The site on this arginine decarboxylase from Halobacteriales poses a mixed chemical problem. A helix carrying both acidic and basic side chains lies beside the edge of a β-sheet, so a binder has to accommodate charges of both signs, small nonpolar surfaces and exposed backbone in one footprint. The binder here is a nanobody of 120 residues, numbered sequentially along its chain, as is the target, and not by an antibody scheme. All structures and all effects on binding described here are computed, not measured.

The target sequence is: MLECDVCRDRQFTVIRIVWGTGRASTPKASFDVALAAANVHQYNLRRLSSVIPAGVTVEEVGRAPDLGPTGGALDAVLARQTSQPGTRAAAGLAWARGDDGTGIFYEEEHHDPATVRERLAAGIERGCELRGIDATSPDTCVVTADPEPEAYTTAVAAAVYGESERLC

The starting nanobody is: EVQLVESGGGLVQPGGSLRLSCTTSTSIYKLDYMGWYRQAPGKQRELVASIYGDGSTKYADSMKGRFTISRDNARNTVFLEMNNLTTEDTAVYYCNALLTGPGGRVKDYWGQGTQVTVSS

Predicted complex (target, then binder):
Amino acid sequence: MLECDVCRDRQFTVIRIVWGTGRASTPKASFDVALAAANVHQYNLRRLSSVIPAGVTVEEVGRAPDLGPTGGALDAVLARQTSQPGTRAAAGLAWARGDDGTGIFYEEEHHDPATVRERLAAGIERGCELRGIDATSPDTCVVTADPEPEAYTTAVAAAVYGESERLC
Amino acid sequence: EVQLVESGGGLVQPGGSLRLSCTTSTSIYKLDYMGWYRQAPGKQRELVASIYGDGSTKYADSMKGRFTISRDNARNTVFLEMNNLTTEDTAVYYCNALLTGPGGRVKDYWGQGTQVTVSS
């Protein structure tokens, strides 16, 4: 009876789609800049596979609001492309929901944004078939960063599940 | 708010040729990508040809040199030249463009499509 009270404290109602791009002299720094553009660089990201639980909304916000303590864990489906100097980066998400409110994200990354879009379309279609979801127009978010001759370039799109949770 | 308008579709005999046009409401140099896609009844939309902002092109393998994508910068128009047409080329042909917006987010734009029918 009292043990179920802890379960209610961990529910969330929103998945936020955030995105960003970044450039830097090292691969990790370019990714950090891309996360900063999405305002999620202060969290420890835990990669989720792809499933959307029933009862949540998906909101496309671009930049996250303050999601809780710095250094906390933040669950996300993450598309990330870090490209060599002189090469474009692109990353994206596609998602769809079934009648029961559950759904699926697909993530893809490539240097060419049209390739990301094509792979997302093929992937989400197969993912919907596998799950019996009838989605004729899945939602998408594709992000691209222009190449820089002497910098690494990163594109990020992420579906952030709820808020940051303290790790300690 | 990019608008794309296709034209040049119609009825043609097998072995014939058509030239499709896609006119944009914005300068084609501002678009990161333009492509032609097609969709036959009961089939999924498939890539036919692409042209990127840097002028490079890409074709679906099944086109085998029969189709050519090109652009006229002065008229904000992208063309698809289709030669040696067969009944398998019957489909609605769509023009597509990608424009990069705030934060790097790409936005898709699609025309309404133009019907191509290859029939004797």
């Amino acid at each position: 009876m009292l043990e179920c009270d802890v379960c209610r404290d961990r529910q969330f109602t929103v998945i936020r789609i955030v995105w960003g791009t970044g450039r830097a002299s090292t691969p990790k720094a370019s990714f950090d800049v891309a996360l900063a553009a999405a305002n999620v660089h202060q969290y420890n990201l835990r990669r989720l596979s792809s499933v959307i639980p029933a009862g949540v909304t998906v909101e496309e916000v671009g930049r996250a609001p303050d999601l809780g303590p710095t250094g906390g864990a933040l669950d996300a489906v993450l598309a990330r492309q870090t490209s060599q100097p002189g090469t474009r980066a692109a990353a994206g998400l596609a998602w769809a929901r079934g009648d029961d409110g559950t759904g699926i994200f697909y993530e893809e990354e490539h240097h060419d944004p049209a390739t990301v879009r094509e792979r997302l379309a093929a992937g989400i279609e197969r993912g919907c078939e596998l799950r019996g979801i009838d989605a004729t127009s899945p939602d998408t978010c594709v992000v691209t960063a222009d190449p820089e001759p002497e910098a690494y370039t990163t594109a990020v799109a992420a579906a952030v599940y709820g808020e940051s949770e303290r790790l300690c | 708010e990019v608008q794309l308008v296709e034209s040049g579709g119609g009825l043609v005999q097998p072995g014939g040729s058509l030239r499709l046009s896609c006119t944009t409401s914005t300068s084609i140099y501002k678009l990161d990508y333009m492509g032609w896609y097609r969709q036959a009844p009961g089939k999924q939309r498939e890539l036919v040809a692409s042209i990127y902002g840097d002028g490079s092109t890409k074709y679906a393998d099944s086109m085998k040199g029969r189709f050519t994508i090109s652009r006229d910068n002065a008229r904000n128009t992208v063309f698809l030249e289709m030669n040696n047409l067969t009944t398998e080329d019957t489909a609605v042909y769509y023009c597509n463009a990608l424009l990069t917006g705030p934060g790097g987010r790409v936005k898709d734009y699609w025309g309404q499509g133009t019907q191509v029918t290859v029939s004797s």

In the starting model, the binder's CDR3 runs along a target strand, with Gly104 and Val106 making backbone hydrogen bonds to the target's Thr144 and Val142. The binder's Tyr33 and Leu98 rest against Ala114 on the target helix, while its Tyr37, Asn96 and Asp108 engage the target's Arg117. Each step is made on, and compared with, the best design so far, which I call the reference.

With the starting design as the baseline, Y33F in CDR1 leaves predicted affinity about where it was. Phenylalanine lies against the target's Ala114 just as tyrosine does, which suggests that the hydroxyl contributes little. The reference keeps Tyr33.

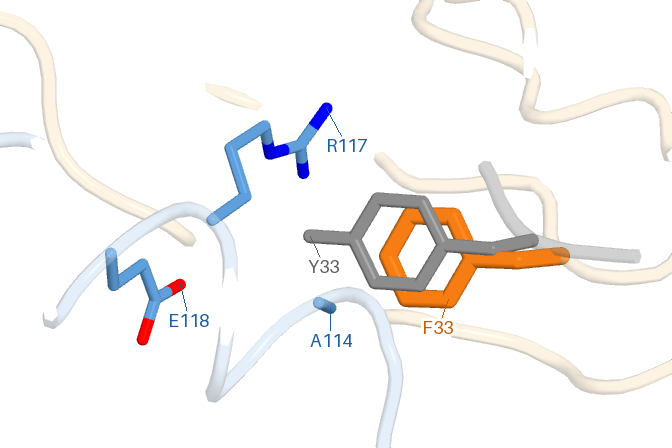
Y33F near the target's Ala114, Arg117 and Glu118, with the old side chain in gray, the new one in orange and target residues in blue. In every panel, a dashed line is a polar contact in that particular model; a bond that most other predictions lack is treated as absent in the text.

The Y52R variant, altered in CDR2, is predicted to bind more tightly than the reference. Tyrosine touches the target's Asp112 and hydrogen bonds to it. Arginine forms salt bridges with both Asp112 and Glu118 and adds a hydrogen bond to Thr115, so the likely benefit is a long, positively charged side chain spanning two carboxylates.

The surroundings adjust too. The binder's Asp32 and Val106 now touch the target's Pro113, and Asp32 is no longer near the target's similarly charged Asp146. On the other hand, the binder's Tyr37 loses its hydrogen bond to the target's Arg117, and its Lys30 comes near the target's positive Arg88. Y52R is carried forward in the new reference.

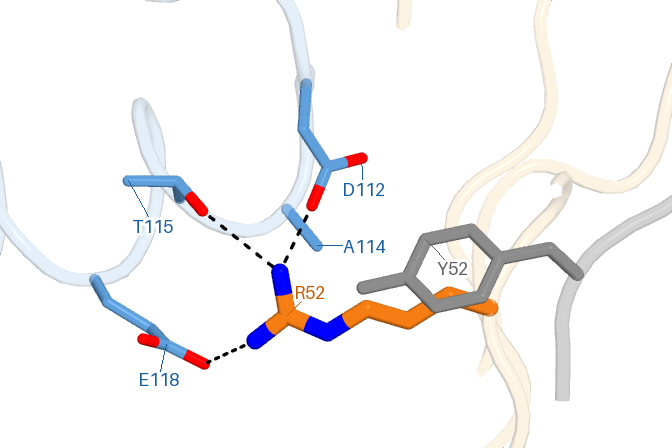
Y52R with the target's Asp112, Ala114, Thr115 and Glu118.

For Y33K, modelled binding deteriorates sharply. In the current reference, Tyr33 lies against both Ala114 and Arg117 of the target, whereas lysine settles on neither. Two nearby salt bridges also go, from the binder's Lys30 to the target's Asp146 and from the binder's Asp32 to the target's Arg88. A flexible cation is probably a poor replacement for a flat ring beside an arginine, and the substitution is dropped.

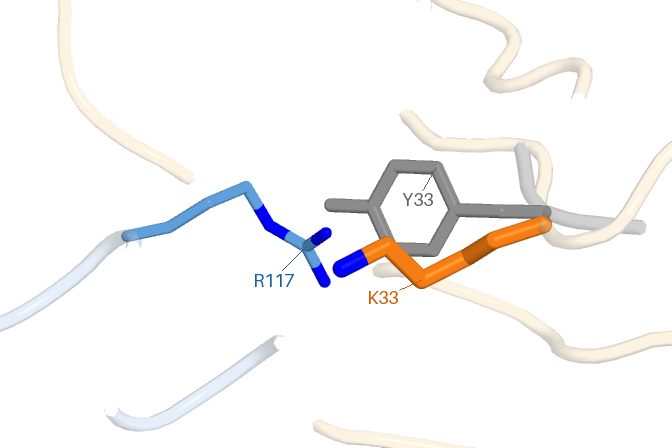
Y33K with the target's Arg117, the old binder superimposed on the new pose.

The L98D variant, in CDR3, shows greatly reduced predicted binding. Leucine covers the target's Ala114 and Arg117. Aspartate still touches Arg117 and even forms a salt bridge with it, but leaves Ala114. The binder's Tyr33 also comes away from both residues, and its Asn96 loses a hydrogen bond to Arg117. One new ion pair apparently cannot pay for disrupting this cluster, so Leu98 stays.

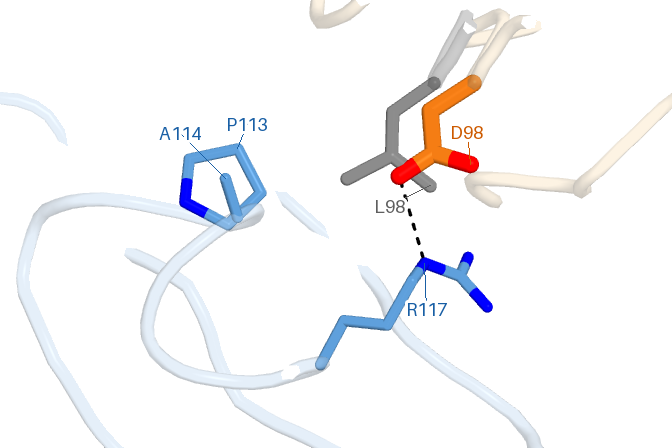
L98D with the target's Pro113, Ala114 and Arg117.

In the modelled complex, the CDR1 variant D32N binds about as favorably as the reference. The salt bridge to the target's Arg88 becomes a hydrogen bond, and the contact with its Pro113 survives. At this side-chain length, a neutral polar group seems to serve as well as a charge. The reference is unchanged.

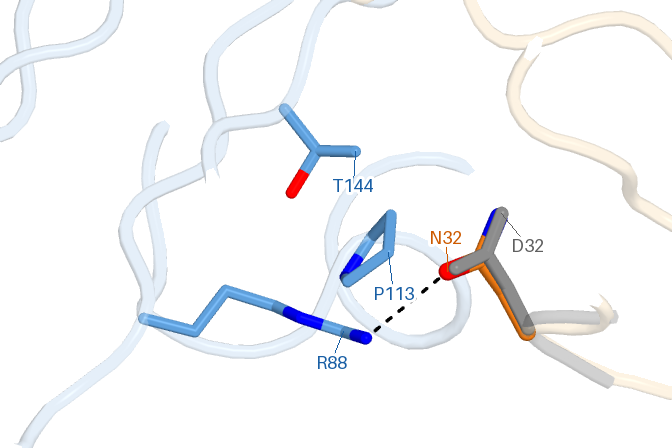
D32N with the target's Arg88, Pro113 and Thr144.

R105K, in CDR3, keeps predicted affinity near baseline. Like arginine, lysine lies along the target's Trp19 and Cys141 and forms a salt bridge with its Glu60, although the hydrogen bond to the backbone of the target's Thr140 is gone. That bond appears dispensable as long as an aliphatic stem and a positive tip remain. Arg105 is retained.

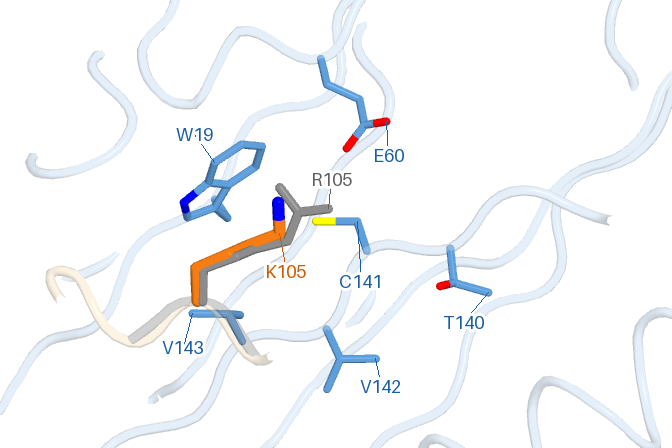
R105K with the target's Trp19, Glu60 and the stretch from Thr140 to Val143.

The L98V variant is predicted to bind far less tightly than the reference. Valine only grazes the target's Arg117 and no longer reaches Ala114. The binder's Lys58 finds a salt bridge with the target's Glu118, but the CDR1 bridges to the target's Asp146 and Arg88 are lost. Being nonpolar is evidently not enough, and I infer that leucine's reach and shape matter as well. Valine is not kept.

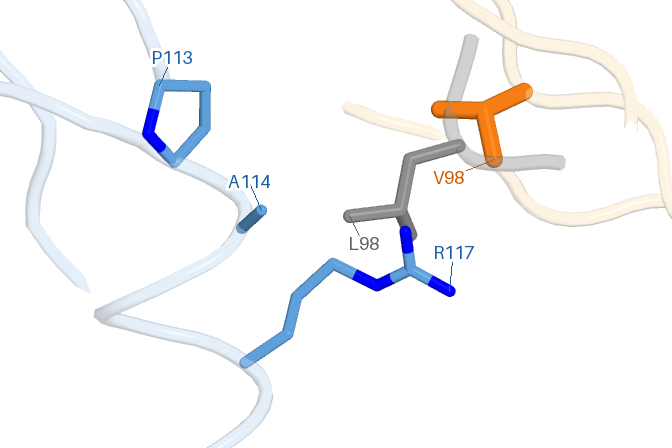
L98V with the target's Pro113, Ala114 and Arg117.

With L98H, computed binding falls steeply. Histidine touches the target's Arg117 and hydrogen bonds to it, but gives up leucine's contact with Ala114. The binder's neighboring residues loosen as well: Asp32 leaves the target's Pro113, Tyr33 leaves Arg117, and Arg52 loses its hydrogen bond to Thr115. A polar ring probably fits this space poorly, and the reference stands.

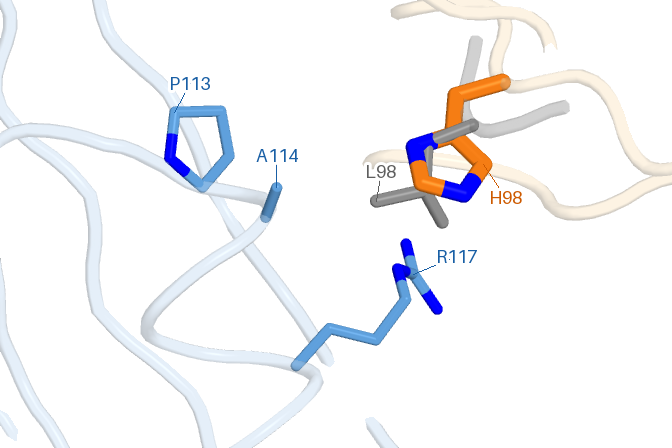
L98H with the target's Pro113, Ala114 and Arg117.

The L98Q variant shows much weaker predicted binding. Glutamine makes only glancing contact with the target's Arg117 and none with Ala114. The backbone of the binder's Pro102 gains a hydrogen bond to the target's Trp19, while the CDR1 salt bridges to the target's Asp146 and Arg88 disappear. Glutamine is long enough, so its polar tip is the likelier difficulty, and it is set aside.

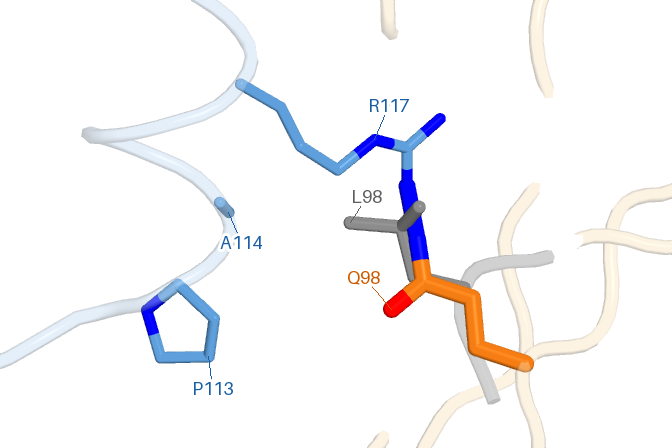
L98Q with the target's Pro113, Ala114 and Arg117.

In the model, the D32E variant binds more favorably than the reference. Glutamate preserves aspartate's salt bridge to the target's Arg88 and its contact with Pro113, though it brings its charge near the target's Asp112. Elsewhere, the binder's Tyr33 leaves the target's Ala114, and its Arg105 leaves the target's Cys141 and the Thr140 backbone.

These contacts do not explain the gain. Since asparagine made little difference, the extra methylene may simply allow a more comfortable approach to Arg88, but that is conjecture. D32E joins Y52R in the new reference.

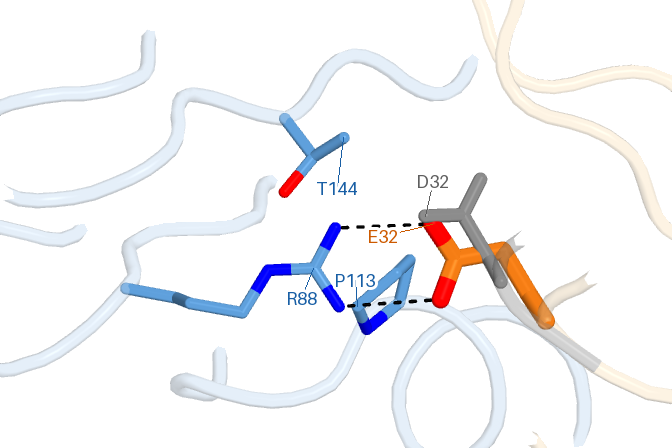
D32E with the target's Arg88, Pro113 and Thr144.

Against this new baseline, Y33F leaves predicted affinity essentially unchanged. Tyr33 now rests on the target's Arg117 alone, and phenylalanine does the same. In both backgrounds, then, the ring appears to be the useful part of the residue. The reference keeps its tyrosine.

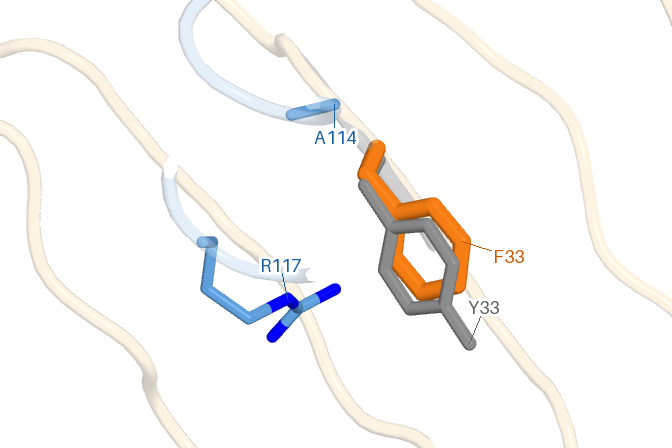
Y33F with the target's Ala114 and Arg117.

The T100I variant, in CDR3, is expected to bind far less tightly than the reference. Isoleucine touches the target's Thr144 just as threonine does, and the binder's Arg105 regains its contacts with the target's Thr140 and Cys141. However, the binder's Arg52 loses its hold on the target's Ala114, Thr115 and Glu118 and ends up near the positive Arg88. The larger, nonpolar side chain may alter how the binder sits, at the expense of CDR2, although the local contact does not show how. Thr100 stays.

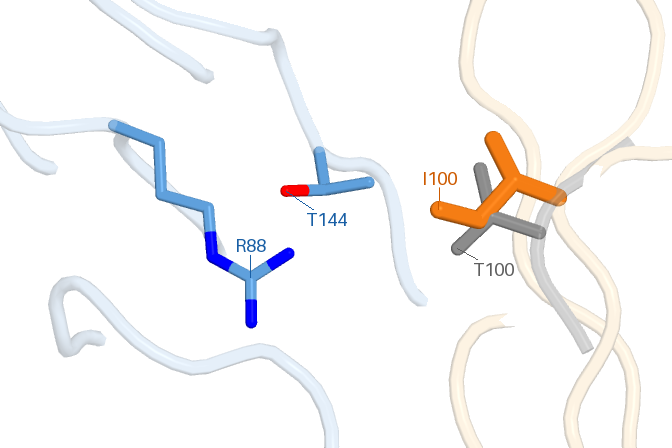
T100I with the target's Arg88 and Thr144.

For I28V, in CDR1, modelled binding remains about the same. Neither isoleucine nor valine makes a lasting contact with the target, so removing one carbon here would be expected to matter little. The substitution is not adopted.

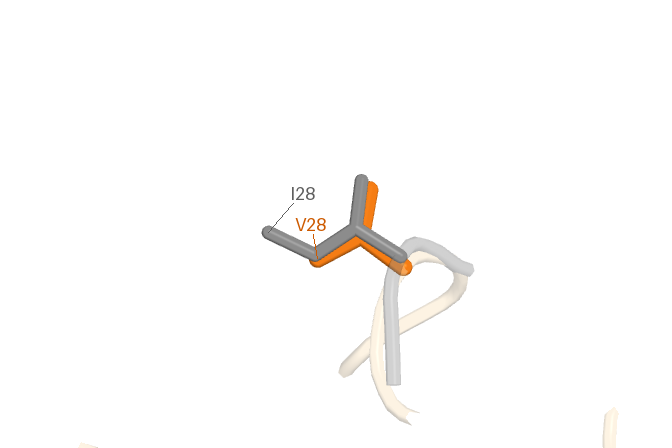
I28V, with no target residue near enough to be drawn.

The G104F variant, in CDR3, shows reduced predicted binding. The backbone hydrogen bond to the target's Thr144 persists, and the binder's Arg105 regains contact with the target's Cys141, so the contacts offer no clear cause. The phenyl ring finds no partner of its own, and glycine may allow a backbone conformation that phenylalanine adopts less easily. Gly104 is retained.

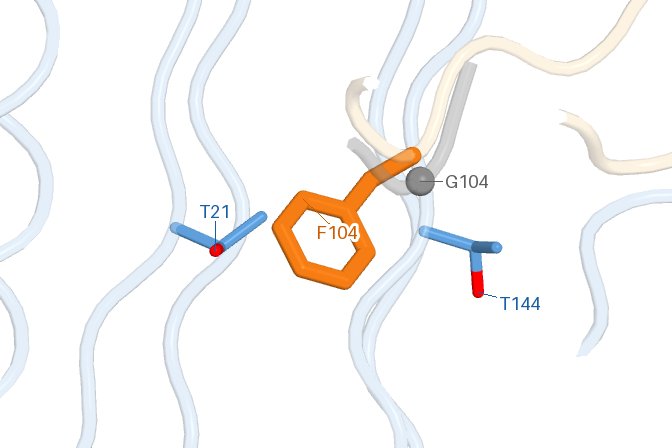
G104F with the target's Thr21 and Thr144.

In the computed complex, the Y33P variant binds far less favorably than the reference. Proline gives up the ring's contact with the target's Arg117 and establishes nothing in its place, and the binder's Lys30 loses its salt bridge to the target's Asp146. Hydrogen bonds return from the binder's Tyr37 to Arg117 and from its Arg105 to the target's Thr140 backbone, but do not compensate. As with lysine, the missing aromatic face is a plausible cause, and proline may also constrain the backbone. Tyr33 stays.

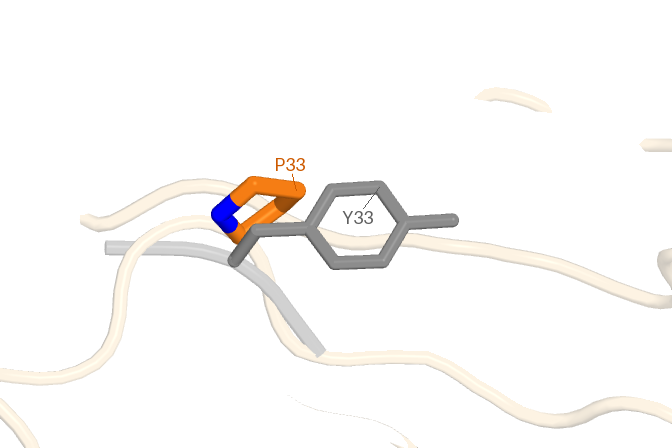
Y33P, with the old binder superimposed on the new pose and no target residue near enough to be drawn.

Made on the reference that carries Glu32, L98Q lowers predicted affinity severely. Glutamine hydrogen bonds to the target's Arg117 in place of leucine's nonpolar contacts with Ala114 and Arg117, and the binder moves on the target. Its Gln44 and Pro102 backbone gain hydrogen bonds to the target's Glu125 and Trp19, respectively, while its Lys30 loses the bridge to the target's Asp146. Every replacement tried at position 98 loses Ala114, which suggests that leucine helps seat the binder on the helix. The substitution is not kept.

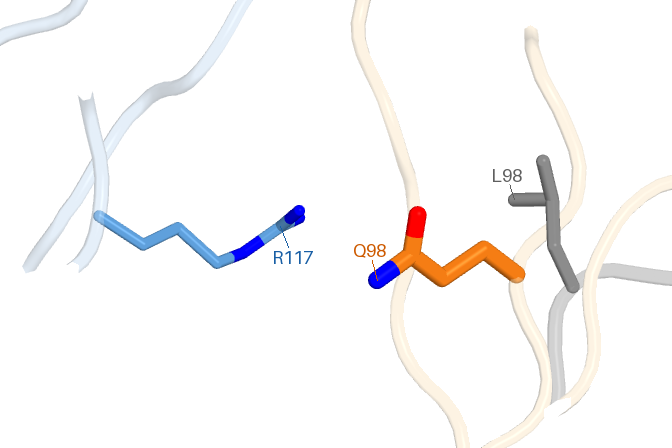
L98Q with the target's Arg117, the old binder superimposed on the new pose.

The best design overall is therefore D32E+Y52R. It is predicted to bind far better than the starting nanobody, and its interface is modelled with confidence.

Its sequence is: EVQLVESGGGLVQPGGSLRLSCTTSTSIYKLEYMGWYRQAPGKQRELVASIRGDGSTKYADSMKGRFTISRDNARNTVFLEMNNLTTEDTAVYYCNALLTGPGGRVKDYWGQGTQVTVSS

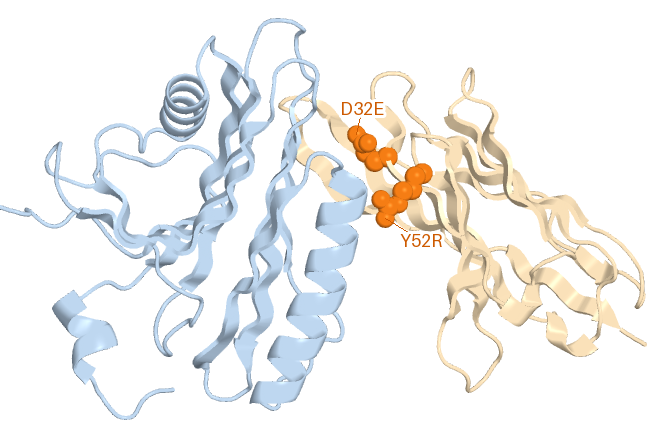
The whole final complex, with the target in pale blue, the binder in pale orange and the side chains that differ from the start as orange spheres.

On the target helix, the predictions favor an arginine at binder position 52 to span Asp112 and Glu118, a leucine at 98 to cover Ala114 and Arg117, and an aromatic ring at 33, either tyrosine or phenylalanine, against Arg117. The binder's Asn96 and Asp108 supply polar partners for that same arginine, though neither was varied. Facing the target's Arg88, position 32 does best with glutamate among the residues tried.

Along the target strand, the models favor keeping the binder's Thr100 and Gly104, together with the backbone pairing through Gly104 and the untested Val106. At binder position 105, either arginine or lysine serves to lie along the target's Trp19 and reach its Glu60. The substitutions to avoid, by these predictions, are lysine or proline at 33, isoleucine at 100, phenylalanine at 104, and shorter or polar residues at 98, even those that offer the target's Arg117 a new hydrogen bond or salt bridge.